# Mutating a minibinder against a DUF2732 protein

The target is a DUF2732 domain-containing protein from Enterobacterales.

Target sequence: MRNEQVKEIKIGEDDAGLLALLNETRMDERRNRAKAMAARLDSLAARIQSRQLSFAEAAELLRSEAENINNQAQELH

Starting binder: SDLEEEIAEVDEAAAKIERVLLSRAKQNAGSGGSNDEQLKTGLSALSDLRNAPIRVLRIEAERDRRRSQ

Modelled complex:
Amino acid sequence: MRNEQVKEIKIGEDDAGLLALLNETRMDERRNRAKAMAARLDSLAARIQSRQLSFAEAAELLRSEAENINNQAQELH
Amino acid sequence: SDLEEEIAEVDEAAAKIERVLLSRAKQNAGSGGSNDEQLKTGLSALSDLRNAPIRVLRIEAERDRRRSQ
């Protein structure tokens, strides 16, 4: 068997390492989405406080955002 | 787990919204009128908003799990 020449193969021939990198990338993407949603909610809190929104205005804003996120969940199915 | 950390981050942001609404209700305590019903409406909307991102994260985690099998 002449697989001893296989060590001349370039960096990245370790499939276990590539799969670990891909998994880490997927988890980073999910974490970034969670941070983006959290940032949007932080922005809503700031808008309600700084603009002195009424409870009715705040409720409409919150339900509109919930609807947007629920539409995202529907598209993932 | 990473999913629990992601959920906690979103839930902490939702808690900020709750604190803003409750602080506003406390400031308005002497106003009277229909303030209680409007606060209840706002908290109900917040509850819906709190649950929606958690659903998205759980769906994504399940899809990631299936892709790794």

All structures and binding outcomes here are computed predictions, not measurements.

## Round 1

For binding to the target, Asp2Leu with Leu39Phe is predicted to be beneficial. On binder helix 1, position 2 trades a salt bridge to target Arg31 and contact with Met27 for packing against Arg30. On helix 2, position 39 still meets target Phe55, now with an aromatic ring that may suit it better. Neither mutation can be credited alone, and both enter the parent, the design on which the next round builds.

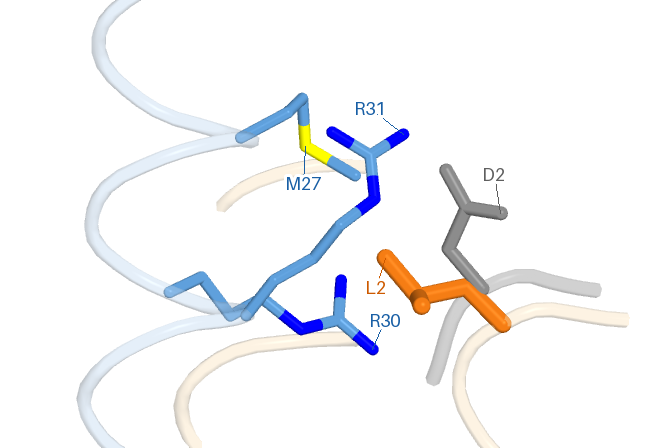
Asp2Leu beside target Met27, Arg30 and Arg31, with the old side chain gray, the new one orange and target residues blue. Throughout, dashed lines are the polar contacts of just the one model drawn; a bond that most other predictions lack is treated as absent in the text.

## Round 2

According to the structural model, combining Ala45Thr, Ile59Met and Glu60Gln greatly decreases binding. Along binder helix 2, Thr45 loses target Ala59, Met59 shifts from target Leu76 to Ala73 and His77, and uncharged Gln60 forfeits the salt bridge to target Arg33. Binder Ser44 and Asp48 also release target Arg63, so lost polar pairing is a plausible cause. The parent stays.

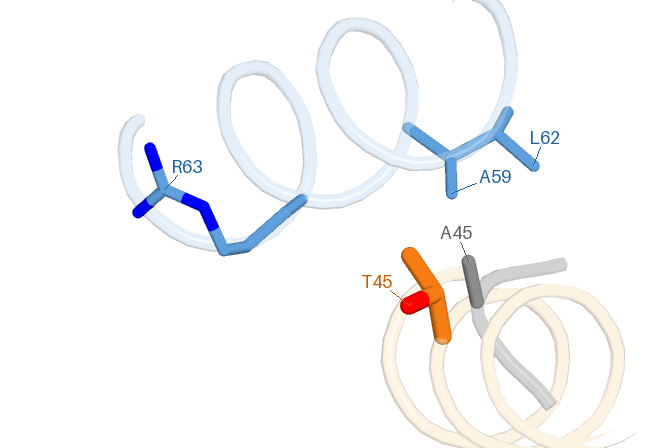
Ala45Thr beside target Ala59, Leu62 and Arg63.

## Round 3

With Leu57Glu on the binder, predicted affinity falls far below the parent's. The leucine rests against target Ala34 and Met37, whereas the variant cannot be placed reliably and is dropped. Burying a carboxylate in this nonpolar patch probably costs too much.

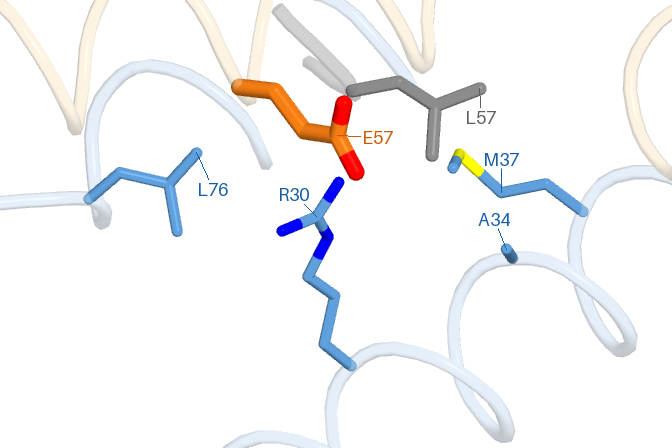
Leu57Glu overlaid on the parent's pose, with target Arg30, Ala34, Met37 and Leu76.

## Round 4

The binder carrying Lys16Glu, Ser44Trp and Ala45Asp is predicted to bind far worse than the parent, which is kept. In the parent, Lys16 pairs with target Asp42, Ser44 hydrogen-bonds to target Arg63, and Ala45 nestles among target Ala59, Leu62 and Arg63. No dependable complex emerges for the variant; charge repulsion, a lost hydrogen bond and a buried acid could each contribute.

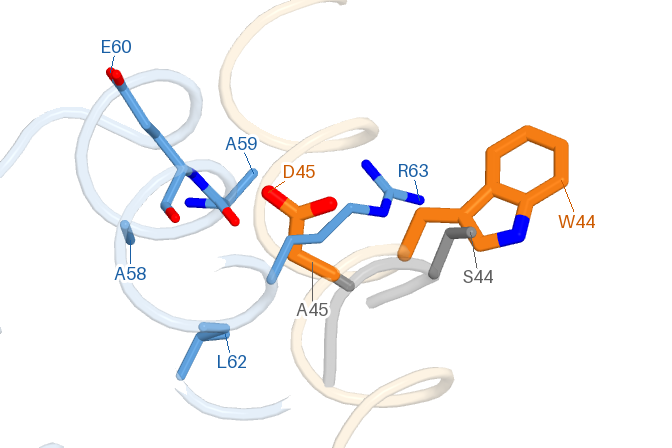
Ala45Asp and Ser44Trp overlaid on the parent's pose, with target Ala58, Ala59, Glu60, Leu62 and Arg63.

## Round 5

Adding Val20Tyr should leave predicted binding about the same. Tyrosine keeps valine's contacts with target Ile48 and Gln49 and hydrogen-bonds to the backbone of Gln52 and Leu53. However, binder Ala13, Ile17 and Arg24 lose packing against target Ala38, Leu41 and Gln52, respectively, perhaps cancelling the gain. Valine stays.

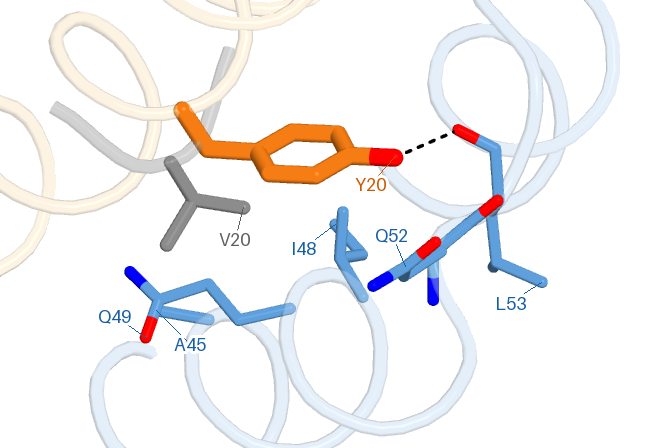
Val20Tyr beside target Ala45, Ile48, Gln49, Gln52 and Leu53.

## Round 6

For binding, Arg55Thr with Arg63Ile is computed to be neutral. Binder position 55 gives up its hydrogen bond to target Asn70, and binder position 63 those to the backbone of target Leu76 and His77. These bonds seem dispensable, possibly because water readily replaces them near the target's end. Neither mutation is kept.

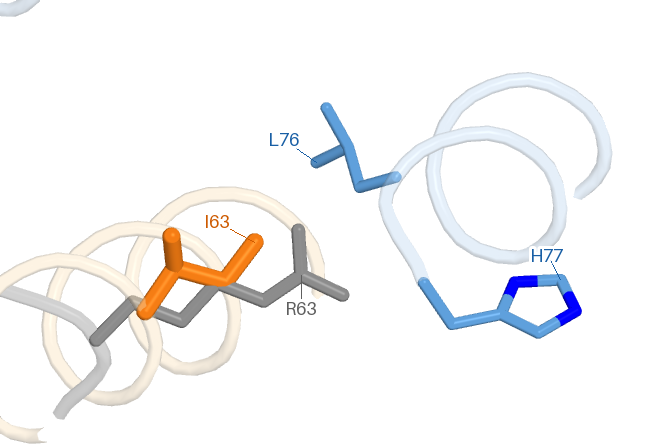
Binder Arg63Ile beside target Leu76 and His77.

## Round 7

In the model, combining Ile17Val, Arg24Met and Arg63Ile sharply decreases binding. The parent's Ile17 lies against target Leu41, Ala45 and Leu62, while its Arg24 hydrogen-bonds to the target backbone at Gln52 and Leu53. The variant has no trustworthy placement and is discarded. Since round 6 tolerates Arg63Ile, suspicion falls on the two helix 1 mutations.

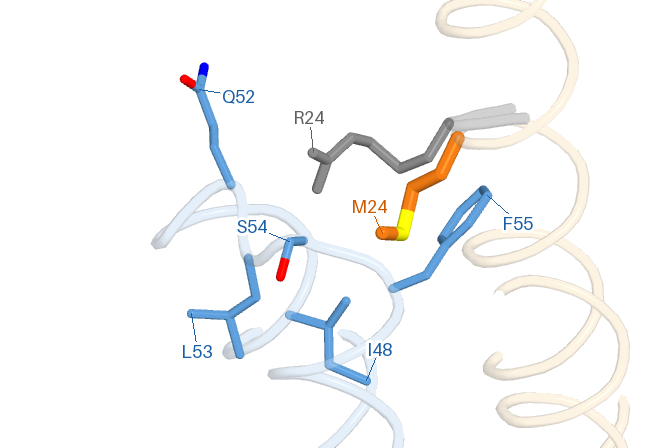
Arg24Met overlaid on the parent's pose, with target Ile48 and Gln52 through Phe55.

## Round 8

With Gly42Trp, Ser44Trp and Glu60Asn, predicted affinity is greatly decreased. Binder Trp42 reaches target Phe55, but binder Leu21 and Phe39 lose that ring, suggesting crowding. Binder Trp44 loses the hydrogen bond to target Arg63, and binder Asn60 the salt bridge to target Arg33. Any of these could matter, and the parent stands.

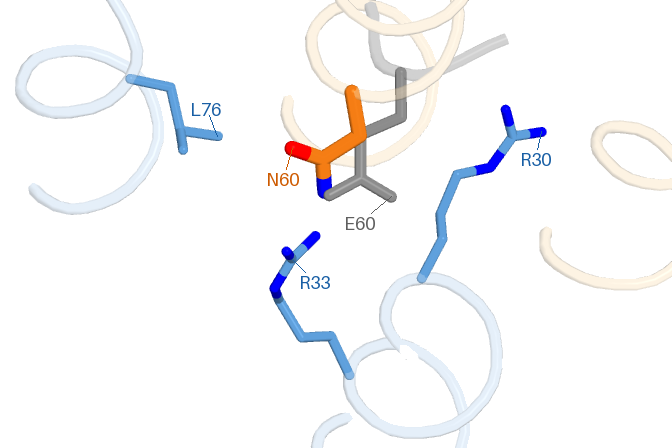
Binder Glu60Asn beside target Arg30, Arg33 and Leu76.

## Round 9

The binder carrying Gly42Ala is predicted to outperform the parent. Glycine only grazes target Ala59 and Leu62, whereas alanine's methyl group meets Phe55. It probably fills a small gap without displacing its neighbors, and may also steady binder helix 2, since alanine favors helices. Ala42 joins the parent.

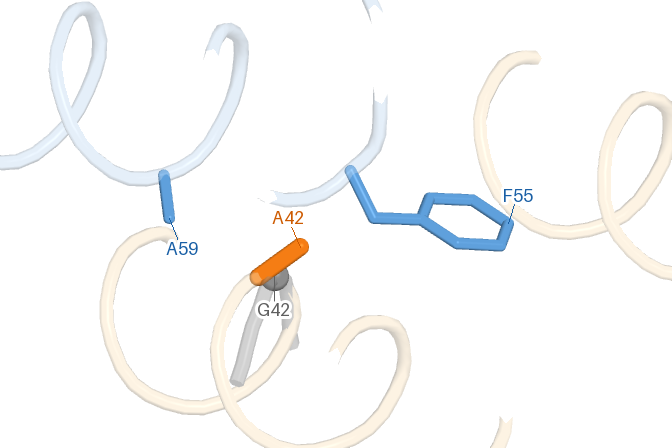
Gly42Ala beside target Phe55 and Ala59.

## Round 10

Adding Arg24Met is expected to make binding no different. Methionine loses the backbone hydrogen bonds to target Gln52 and Leu53 but still touches Phe55, which apparently suffices. This points toward Ile17Val as the liability in round 7, although that mutation is not isolated and the parent has since changed. Arginine stays.

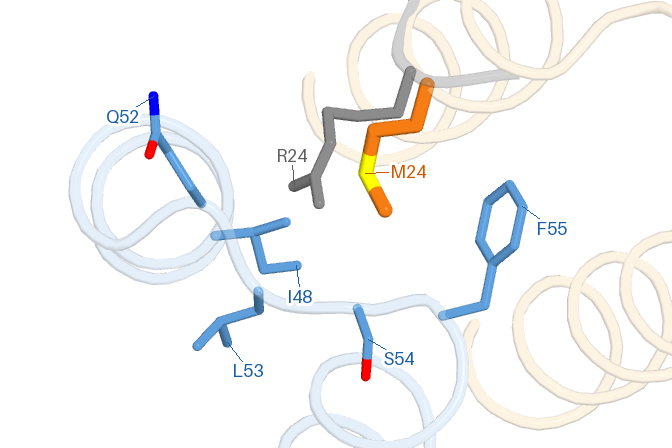
Arg24Met beside target Ile48 and Gln52 through Phe55.

## Round 11

For binding, Glu6Ala with Arg24Met is predicted to be detrimental. Binder Ala6 cannot form glutamate's salt bridge to target Arg30 and scarcely reaches Ala34, while binder Met24 lies against target Ile48 and Phe55. Because Arg24Met alone is neutral, losing the glutamate is the likely cause. The parent is unchanged.

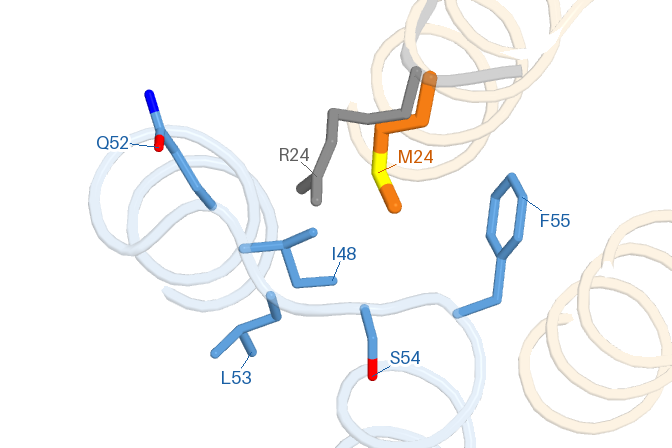
Arg24Met in the double mutant, beside target Ile48 and Gln52 through Phe55.

## Round 12

According to the model, Phe39Ser decreases binding. Serine still contacts target Phe55, but a small polar side chain presumably covers that ring less well than phenylalanine does. Binder Arg24 also loses its hydrogen bond to the backbone of target Gln52. The parent keeps Phe39.

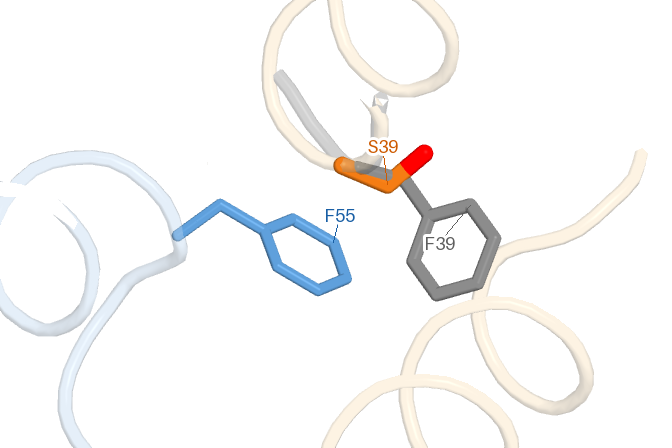
Phe39Ser beside target Phe55.

## Round 13

With Leu3Lys, Ala42Lys and Ala61Leu, computed affinity drops steeply. In the parent, Leu3 and Ala61 only brush target Arg30, while Ala42 sits against target Phe55. A long, charged lysine in that small space is the likeliest problem, but the variant's placement is too uncertain to tell. None is retained.

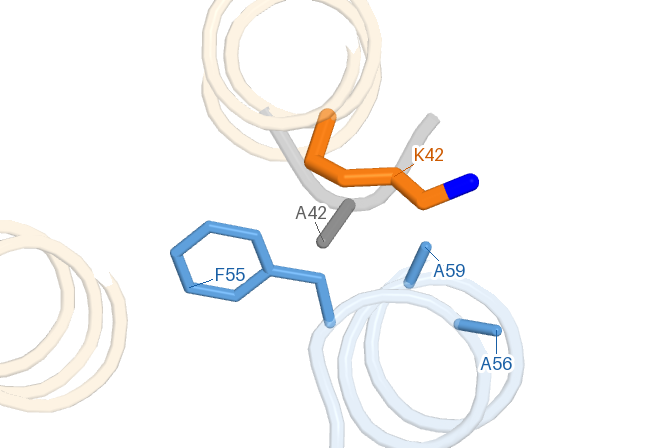
Ala42Lys overlaid on the parent's pose, with target Phe55, Ala56 and Ala59.

## Round 14

The binder carrying Gln38Tyr roughly matches the parent in predicted binding. Tyrosine, early in helix 2, keeps the contact with target Phe55 and adds Ala56. The contacts do not explain why this brings no gain, and glutamine stays.

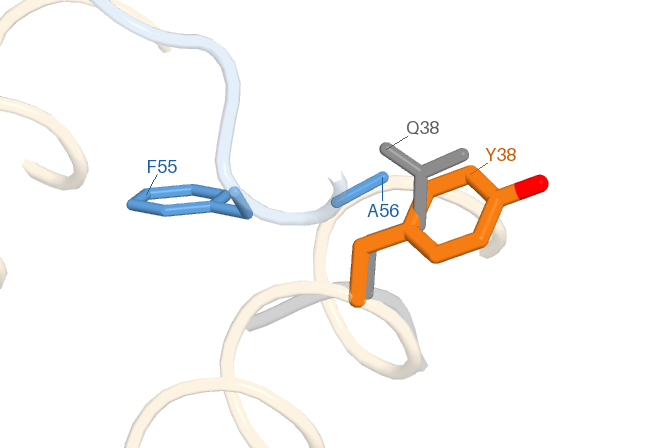
Gln38Tyr beside target Phe55 and Ala56.

## Round 15

Adding Ala61Tyr and Arg63Val is expected to make binding weaker. Binder Tyr61 leans on target Arg30, which alanine hardly reaches, and binder Val63 loses a faint contact with target Leu76. Given the tolerance at binder position 63 in round 6, bulk beside target Arg30 seems the likelier cause. Both are dropped.

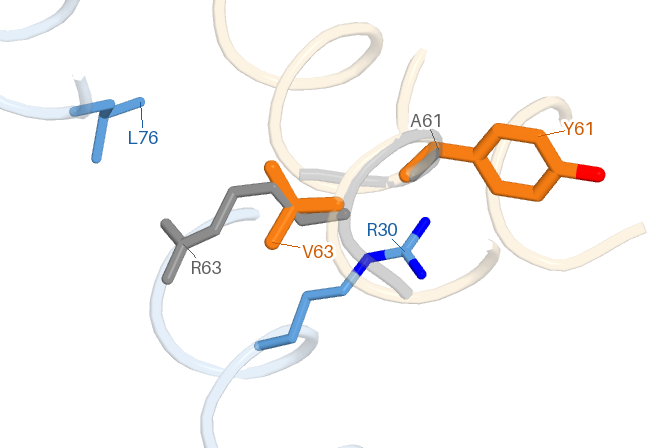
Binder Ala61Tyr and Arg63Val with target Arg30 and Leu76.

## Round 16

For binding, the combination of Pro53Met, Val56Ile and Leu57Phe is predicted to be beneficial. Binder Met53 adds target Leu41 to proline's contacts with Met37 and Ile69. Binder Ile56 extends from target Ala73 to Met37, Ile69 and Leu76, and binder Phe57 covers target Met37 as well as Ala34. Larger nonpolar side chains probably fill this hydrophobic surface better, and removing proline may regularize helix 2. Their shares cannot be separated, and all three enter the parent.

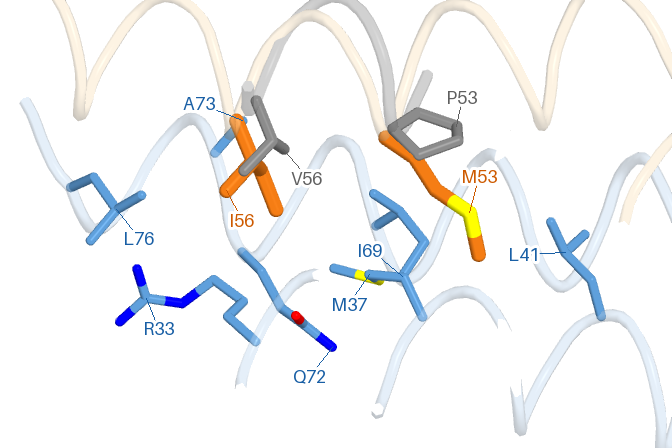
Val56Ile and Pro53Met among target residues including Met37, Leu41, Ile69, Ala73 and Leu76.

## Round 17

In the model, Arg55Lys with Arg63Glu leaves binding essentially unaffected. Binder Lys55 preserves the hydrogen bond to target Asn70 and the contact with Ala73. Binder Glu63 lets go of target Leu76, again suggesting a permissive position, and binder Ala42 slips off target Phe55 without evident cost. The parent stays.

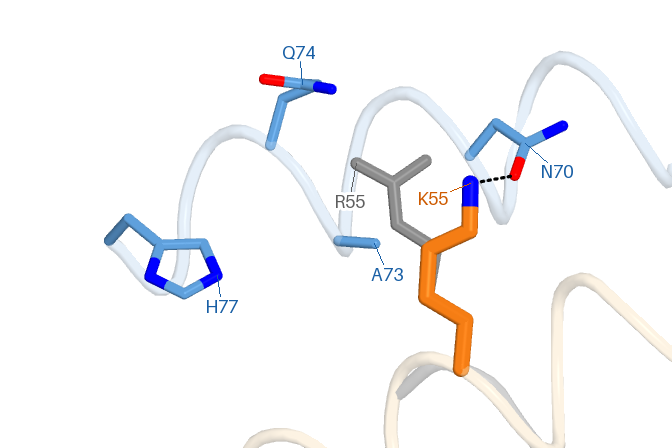
Arg55Lys beside target Asn70, Ala73, Gln74 and His77.

## What this target wants

The best design comes from round 16 and is predicted to bind far better than the start. It carries Asp2Leu, Leu39Phe, Gly42Ala, Pro53Met, Val56Ile and Leu57Phe.

Final binder: SLLEEEIAEVDEAAAKIERVLLSRAKQNAGSGGSNDEQFKTALSALSDLRNAMIRIFRIEAERDRRRSQ

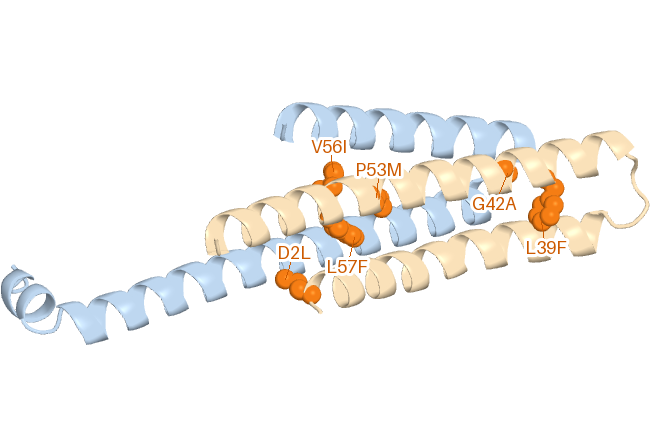
The final complex, with the target pale blue, the binder pale orange and mutated side chains as orange spheres.

The predictions favor nonpolar coverage of two target patches. Around target Phe55, they prefer phenylalanine to serine at binder position 39, and alanine to glycine at 42. Across target Met37, Leu41 and Ile69, they favor large hydrophobic residues at binder positions 53, 56 and 57 as a set, and probably the full length of binder Ile17.

Salt bridges from binder Glu6, Asp48 and Glu60 to target Arg30, Arg63 and Arg33, respectively, appear worth keeping, although that evidence comes from combined mutations. Binder positions 20, 24, 38, 55 and 63 accept some substitutions without predicted gain.

The clearest thing to avoid is an acid at binder position 57. Less certainly, the predictions also disfavor bulky residues at binder positions 42, 44 and 61, larger polar residues at 45, and charge reversal at 16.